Antibody design against a head decoration protein

The target is a head decoration protein from Actinomycetes, possibly a single domain of it.

Target sequence: MTDIGVYETQFQSENLAWDLSSPGVPFTDGGTLDVSLFTQAQHFAKGYIPAGTVLGKKTSTGLLGPYLNTASDGRETAVGILRASVHVIQPNGTQKAKVGCALLKAFAVISVSKLPFTSATAAAGGYIDTAGQADLPTIFFAA

Starting antibody Fv, with heavy (H:) and light (L:) chains each numbered sequentially: VH: QVQLVESGAEVKKPGSSVKVSCKASGGTFERSIISWVRQAPGRGLEWMGRFLIYNDKPNYAQNFPGRVTITADKSTSTVYMELRSLTSDDTAVYYCARKQRGSMEEVWGQGTMVTVSS VL: AIRMTQSPSTLSASVGDRVTITCRASQTIDDYLAWYQQKPGKAPKLLIYDASYLMSGVPSRFSGSGSGTEFTLTISSLQPDDFATYYCQQYYDLTQYTFGQGTRLEIK

Computed backbone of the complex, before any changes:
């Protein structure tokens, strides 16, 4: 059994309206989310962290959390954008501590207005701002 | 090599203001976060606030309501901290400290003694 | 604001001793805790960040541990250069960093 109808990100039901890239052009990488760096109410109220979340890396652990320009643990530098939504609340109600993910790092075209978070909806981070755009010079951010 | 040089010691009267400068050299000033921390003689450390150079934005500690203004001049790589309505309780050494975005390395100024006396 | 309480306030010890300084936060701060060393007339020096990670150039006899509300700084074999005042600092609340009151480590 080989792949059929599965995956660029493998999630046809995902809201990827923010990703304006041509298929196969963006450079992606793997990483590990530290779910404890996220806020359930802001980032995974529906049990998942949505695709389009802007990510920063905590220097001490090397693990990914929400980019936040005012952070002081390394997450103040944007390192990529979550490529596919990641479920962090299991069906039995338990929260995962760490979850593997894929992130867009380069050569992507991103609609800022369609990203899942803003400073108003997620004060704890995961949204893009001017400083985060400067951290990702090979990603094009369209209005 | 990153260095921070603060302005010289000051003697002030109660009710006046003081403005301490912190000049940065070396490294990338625009990606710096400059914090201000004070220490009264024989006392502990007290965080006063910071300036996020790239964002051109200060954040102020809540225990100095309306009394602190932090500004930056990118052309001279200098950050200023102004403390208003001085009392004798404001007698302290005032430090600036620099952190680059994405790094845990810190550089501290030499400290500026501010004495408030009648 | 998050209160940081250190104990002891003063600690007398001899060269070669193992010493432990405790810092307690009034609420969880996860691992967002730093330890600073300060010698008289000098600016503070960052030793440890994120509760347990040593800064470059800090001797391995220094270690930190803890998470949540309880944290410790340990010096495994005290050296003459280690007599100083030590401060913990939380940076969990990005709007209001706070320091512990300090622990003065004195030669016995």
């Amino acid at each position: 059994m080989t792949d059929i109808g599965v995956y660029e990100t493998q999630f046809q039901s995902e809201n990827l309206a923010w990703d304006l890239s041509s298929p196969g052009v963006p450079f992606t990488d793997g990483g590990t989310l530290d779910v404890s760096l996220f806020t359930q109410a802001q980032h995974f109220a529906k049990g998942y962290i949505p695709a389009g979340t802007v990510l920063g890396k905590k220097t001490s652990t090397g693990l990914l959390g929400p980019y936040l320009n005012t952070a002081s643990d390394g997450r103040e530098t944007a390192v990529g954008i979550l490529r596919a939504s990641v479920h962090v609340i299991q069906p039995n109600g338990t929260q995962k501590a760490k979850v593997g993910c894929a992130l867009l790092k380069a050569f992507a075209v991103i609609s800022v207005s369609k990203l899942p978070f803003t400073s108003a909806t997620a004060a704890a981070g995961g949204y893009i701002d001017t400083a985060g755009q400067a951290d990702l010079p090979t990603i094009f951010f369209a209005a | 090599q990153v260095q921070l040089v603060e302005s010289g010691a000051e003697v002030k009267k109660p009710g006046s203001s003081v403005k301490v400068s912190c000049k940065a050299s070396g490294g990338t000033f625009e990606r710096s976060i400059i914090s201000w921390v004070r220490q009264a003689p024989g006392r502990g450390l007290e965080w006063m606030g910071r300036f996020l150079i790239y964002n051109d934005k200060p954040n102020y500690a809540q225990n100095f309501p309306g009394r602190v203004t932090i500004t930056a001049d990118k052309s001279t790589s200098t950050v200023y901290m102004e403390l208003r309505s001085l009392t004798s309780d404001d007698t302290a050494v005032y430090y600036c400290a620099r952190k680059q975005r994405g790094s845990m390395e810190e550089v501290w100024g030499q400290g500026t003694m501010v004495t408030v006396s009648s | 604001a998050i209160r940081m309480t250190q104990s002891p306030s003063t600690l007398s010890a001899s060269v070669g001793d193992r010493v432990t300084i405790t810092c307690r936060a009034s609420q969880t701060i996860d691992d967002y805790l730093a330890w600073y060393q300060q010698k008289p007339g000098k600016a503070p020096k960052l030793l440890i960040y994120d509760a347990s990670y040593l800064m470059s150039g800090v001797p391995s006899r220094f270690s930190g541990s803890g998470s949540g509300t309880e944290f410790t700084l340990t010096i495994s074999s005290l050296q003459p250069d280690d007599f100083a005042t030590y401060y913990c600092q939380q940076y969990y609340d990005l709007t209001q960093y706070t320091f512990g009151q300090g622990t003065r480590l004195e030669i016995k």

Every structure and binding outcome here is computed from a model of the interface, and none is measured.

1. The starting design, our first incumbent, has no reliable modelled pose and so no contacts to read. What happens with H:K99R+H:R101K in CDR-H3, together with L:L94D in CDR-L3? Result: predicted affinity increases greatly, and this variant becomes the incumbent. H:R99 forms a salt bridge with the target's E76. H:K101 packs against target E76 and T77, hydrogen bonds to the E76 backbone and forms a salt bridge with D135. L:D94 lies against target A71 and hydrogen bonds to S72. Both heavy-chain swaps keep a positive charge, so shape and reach may matter in meeting these acidic residues, but no single mutation can take the credit.

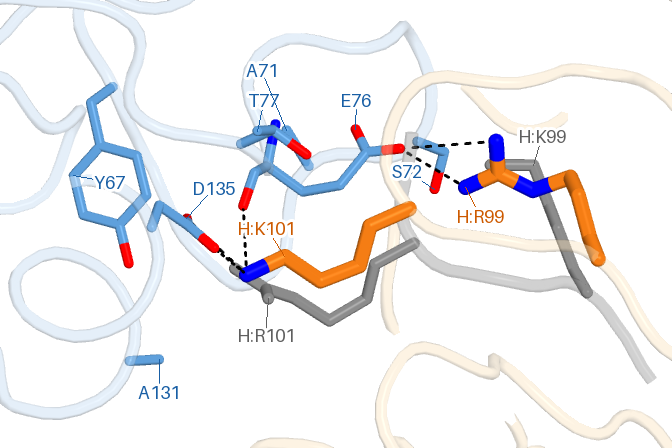
H:R101K and H:K99R near target E76, T77 and D135, with old side chains in gray, new ones in orange and target residues in blue. Dashes in these pictures mark polar contacts in a single prediction; the text goes by what most predictions agree on, which may be fewer bonds.

2. H:I33 in CDR-H1 only grazes target E76, L:D50 in CDR-L2 packs against and hydrogen bonds to target S60, and L:D94 contacts target A71 and S72. What does H:I33L+L:D50R+L:D94L do? Result: predicted affinity decreases sharply, and the incumbent stays. The model no longer places the antibody reliably. Leucine cannot make the aspartate's side-chain hydrogen bond, and arginine brings bulk and the opposite charge to the S60 contact. Either could contribute, though the mutations are not tested apart.

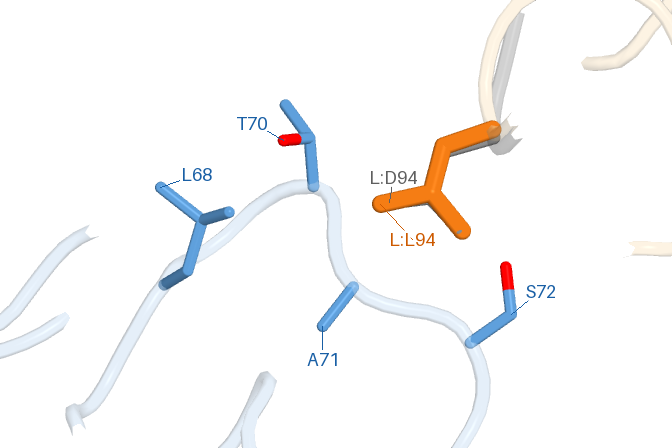
L:D94L, drawn on the incumbent's pose, with target T70, A71 and S72.

3. In CDR-H3, H:Q100 brushes target E76, while the backbone of H:G102 hydrogen bonds to target T59 and E76. In CDR-L1, L:Y32 rests on target D73 and hydrogen bonds to it. How does H:Q100E+H:G102P+L:Y32E fare? Result: there is a large decrease in predicted affinity, and no dependable pose remains. Each glutamate would put negative charge near an acidic target residue, and proline restricts a backbone that was making contacts. All are plausible causes, and this round cannot separate them.

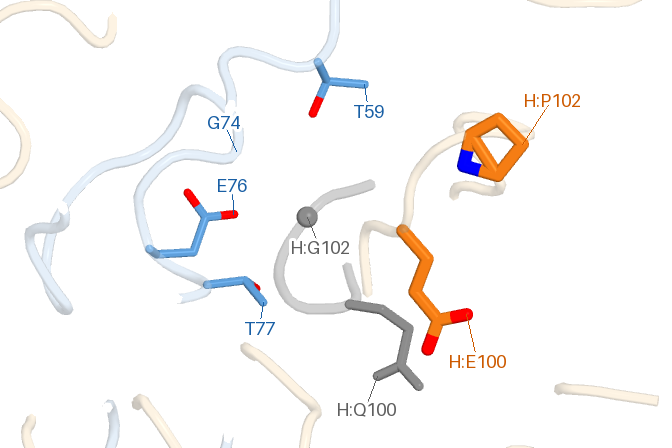
H:G102P and H:Q100E, drawn on the incumbent's pose, with target T59, E76 and T77.

4. L:Y97 in CDR-L3 hydrogen bonds to target S72. What follows from L:Y97H alone? Result: predicted affinity increases by a wide margin, and the mutation joins those from round 1 in the new incumbent. Yet L:H97 makes only glancing contact with S72, and L:D94 gives up its contacts with A71 and S72, lying against target T70 instead. The smaller ring may let neighbouring loops settle better, but the contacts at this position do not explain the gain.

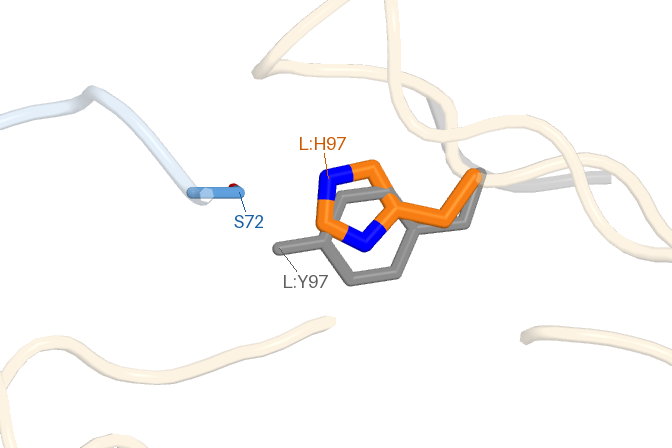
L:Y97H beside target S72.

5. In this incumbent, the backbone of H:G102 hydrogen bonds to target T59, E76 and T77. What is the effect of H:G102P by itself? Result: predicted affinity decreases steeply, so glycine is kept. The proline packs against T77, but the backbone hydrogen bonds are gone. Glycine's small size and flexibility probably let the main chain come close enough to make them. Proline adds a rigid ring and also lacks an amide hydrogen to donate.

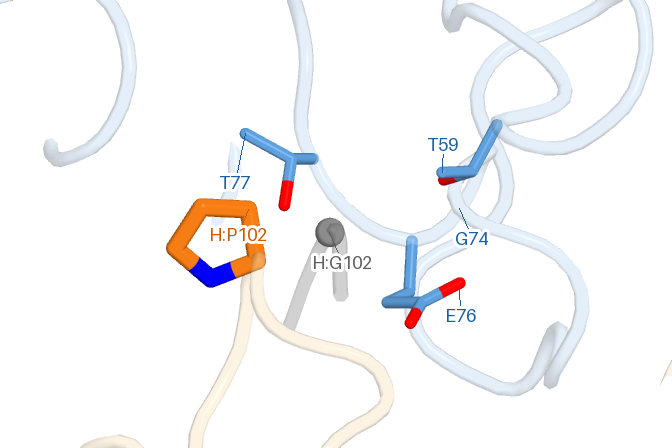
H:G102P with target T59, E76 and T77.

6. H:R99 packs against target S72 and forms a salt bridge with E76, H:G102 makes its backbone hydrogen bonds, and L:D94 touches target T70. Where does H:R99K+H:G102P+L:D94Y lead? Result: the variant shows a large decrease in predicted affinity and cannot be posed with confidence. The proline is already costly on its own and could account for the decrease. We therefore learn little about lysine at H:99 or tyrosine at L:94.

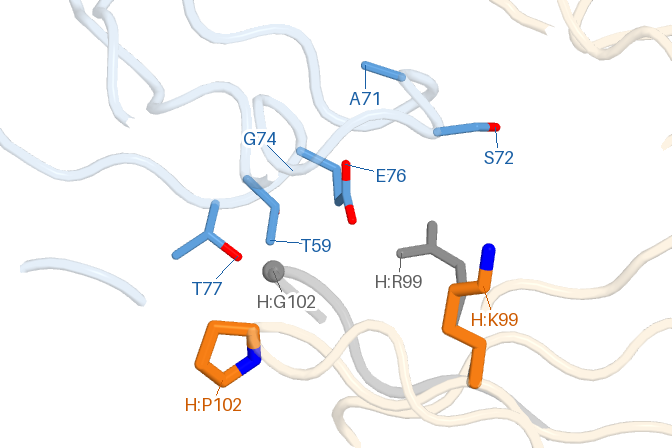
H:G102P and H:R99K, drawn on the incumbent's pose, with target T59, S72, E76 and T77.

7. L:T95 in CDR-L3 makes no consistent contact with the target. What should we expect of L:T95D? Result: predicted affinity decreases markedly, and the incumbent holds. The aspartate makes no consistent contact either, so direct interactions offer no explanation. One possibility is that another negative charge next to L:D94 disturbs the loop's shape.

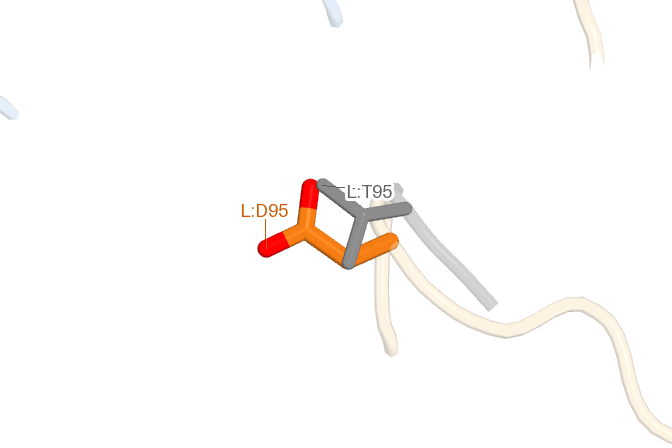
L:T95D, with no target residue near enough to be drawn.

8. Return to H:G102, whose backbone meets target T59, E76 and T77. How does H:G102Y compare with the incumbent? Result: a large decrease in predicted affinity, with no reliable pose. Unlike proline, tyrosine keeps the amide hydrogen, so losing that donor cannot be the whole story at this position. A reason that fits both is that the site has little room for a side chain, or needs a backbone shape that glycine adopts most easily.

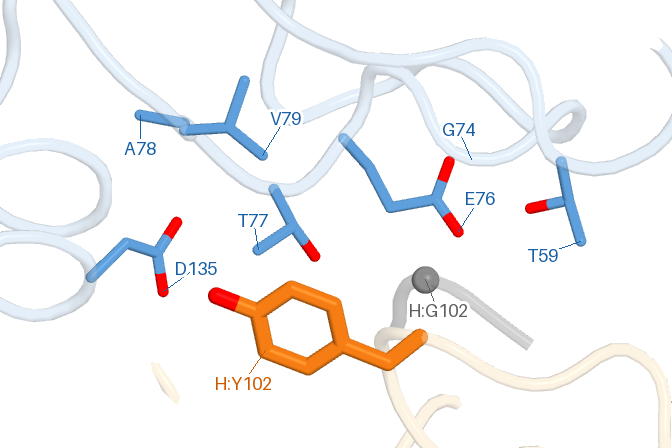
H:G102Y among target T59, E76, T77 and D135.

9. L:Y32 packs against target K58 and D73 and hydrogen bonds to D73. With both a basic and an acidic neighbour, how is L:Y32D received? Result: predicted affinity decreases heavily, and the model settles on no pose. Aspartate might in principle pair with K58, but it removes the ring's packing surface and would put a carboxylate near D73. Tyrosine probably suits this spot because it offers both a broad face and an uncharged hydrogen bond donor.

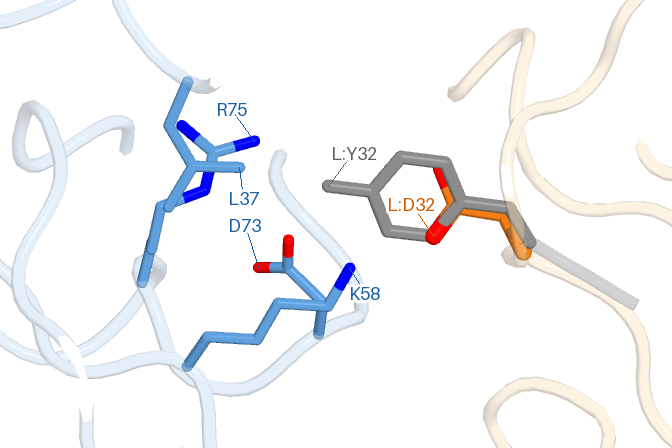
L:Y32D with target K58, D73 and R75.

10. H:R50 in CDR-H2 hydrogen bonds to target S72 and to the backbone of T70. What comes of H:R50P? Result: predicted affinity decreases, though less than in the earlier losses, and arginine stays. The proline has no lasting contact with the target. Elsewhere, H:Y54 stops packing against target N69, H:N55 loses its hydrogen bond to N69, and H:G102 loses its bond to T59. The long arginine seems to help seat the surrounding loops as well as supply hydrogen bonds, although proline may also distort the backbone.

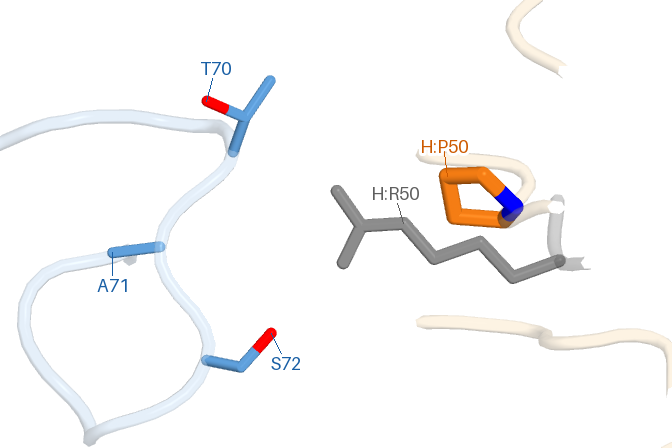
H:R50P with target T70, A71 and S72.

11. H:E30 in CDR-H1 has no consistent contact with the target. What does H:E30S change? Result: predicted affinity is essentially unchanged, and the incumbent is retained. Serine also stays clear of the target, which suggests that this charge contributes little. Compare round 7: a lack of contacts does not by itself tell us whether a position tolerates mutation.

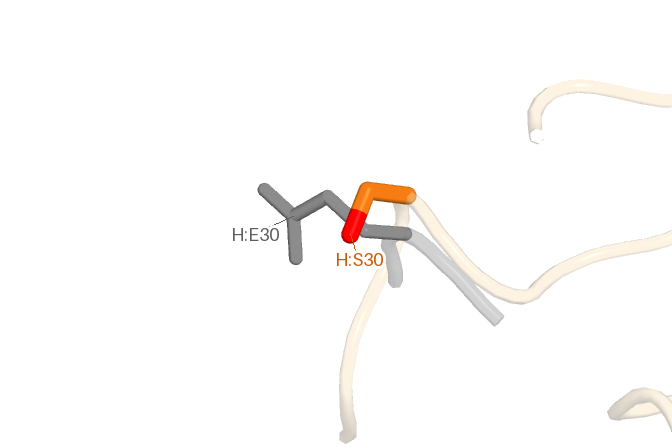
H:E30S, with no target residue within drawing range.

12. H:Y54 in CDR-H2 packs against target N69 and hydrogen bonds to its backbone. What happens when H:Y54F removes the hydroxyl? Result: predicted affinity decreases greatly, and tyrosine is kept. The phenylalanine packs against target T130, A131 and A134 instead, while H:K101 loses its packing against T77. The hydroxyl probably holds the ring at N69, and the new, more hydrophobic contact does not appear to compensate.

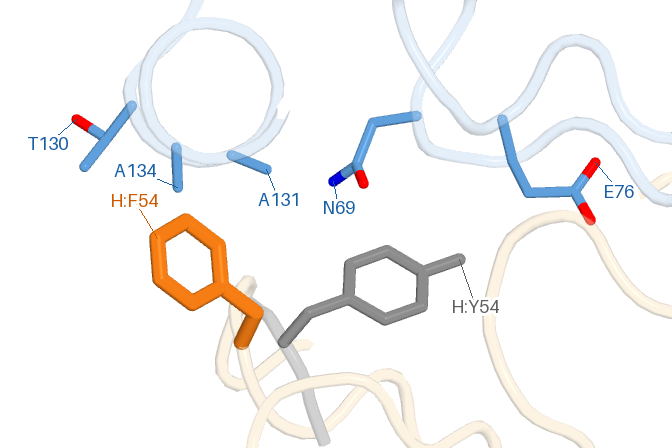
H:Y54F with target N69, T130, A131 and A134.

13. H:G102 bonds through its backbone to target T59, E76 and T77, L:Y32 contacts target K58 and D73, and L:Y91 in CDR-L3 packs against target S72. What is the outcome of H:G102L+L:Y32S+L:Y91H? Result: the decrease in predicted affinity is large, and no trustworthy pose emerges. Leucine may crowd the glycine site, while serine lacks the L:Y32 ring, as aspartate and glutamate do. With both suspects present, the histidine cannot be judged.

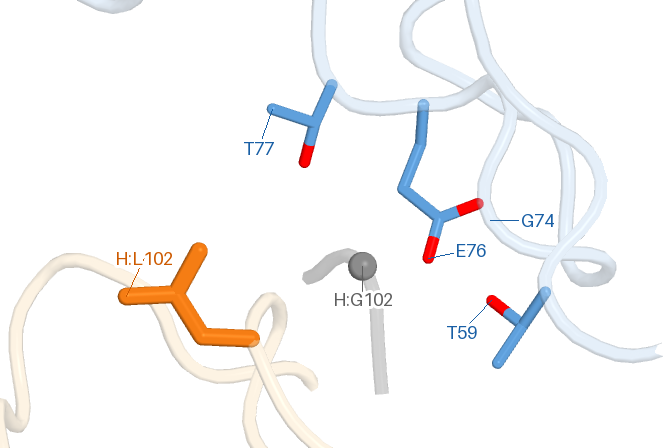
H:G102L, drawn on the incumbent's pose, with target T59, E76 and T77.

14. H:R50 hydrogen bonds to target T70 and S72, H:N55 in CDR-H2 to target N69, and H:G102 to target T59, E76 and T77. How does H:R50G+H:N55S+H:G102L turn out? Result: predicted affinity decreases substantially, and the antibody cannot be placed reliably. Glycine removes the arginine's hydrogen bonding group, serine may be too short to reach N69, and leucine may obstruct the close backbone approach. Their separate shares are unknown.

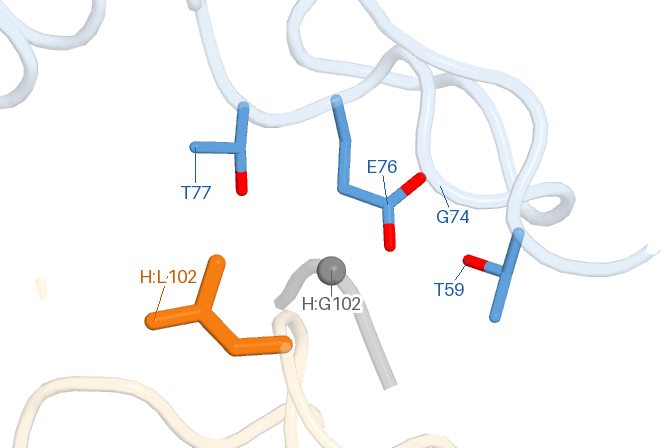
H:G102L, shown on the incumbent's pose, beside target T59, G74, E76 and T77.

The best design overall is the round 4 incumbent, H:K99R+H:R101K+L:L94D+L:Y97H. Its predicted affinity is far above that of the start, and its interface is modelled with confidence.

Final sequences: VH: QVQLVESGAEVKKPGSSVKVSCKASGGTFERSIISWVRQAPGRGLEWMGRFLIYNDKPNYAQNFPGRVTITADKSTSTVYMELRSLTSDDTAVYYCARRQKGSMEEVWGQGTMVTVSS VL: AIRMTQSPSTLSASVGDRVTITCRASQTIDDYLAWYQQKPGKAPKLLIYDASYLMSGVPSRFSGSGSGTEFTLTISSLQPDDFATYYCQQYYDDTQHTFGQGTRLEIK

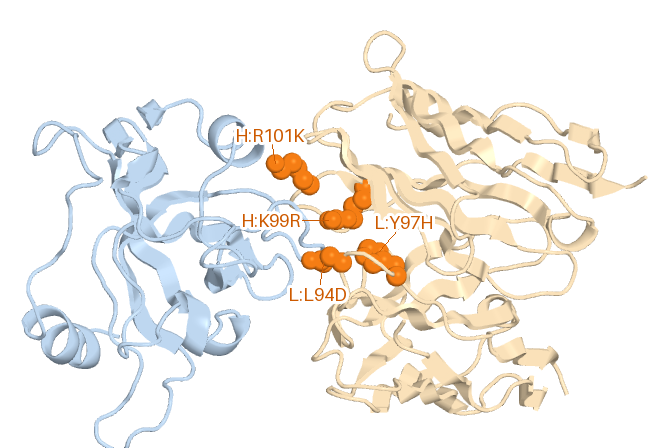
The whole final complex, with the target in pale blue, the antibody in pale orange and side chains that differ from the start as orange spheres.

What, then, does this target want? The predictions favor a binder that grips its loops at T59 to S60 and N69 to T77. Positive side chains meet the acidic residues: H:R99 pairs with target E76, and H:K101 and H:R31 with target D135. Glycine at H:102 lets the backbone bond to target T59, E76 and T77. Polar side chains with enough reach, H:R50, H:Y54 and H:N55, hydrogen bond along target N69, T70 and S72, with the H:Y54 hydroxyl especially important.

On the light chain, the predictions favor tyrosine at L:32 against target K58 and D73, and histidine over tyrosine at L:97. Other modelled contacts are not tested individually: L:D31 pairs with target K58, L:Y49, L:D50 and L:Y53 surround target S60, L:Y91 rests on target S72, and L:D94 and H:L52 on target T70.

The predictions argue against replacing H:G102, trading the L:Y32 ring for an acid, putting phenylalanine at H:54 or proline at H:50, and introducing aspartate at L:95, even though that position makes no consistent contact.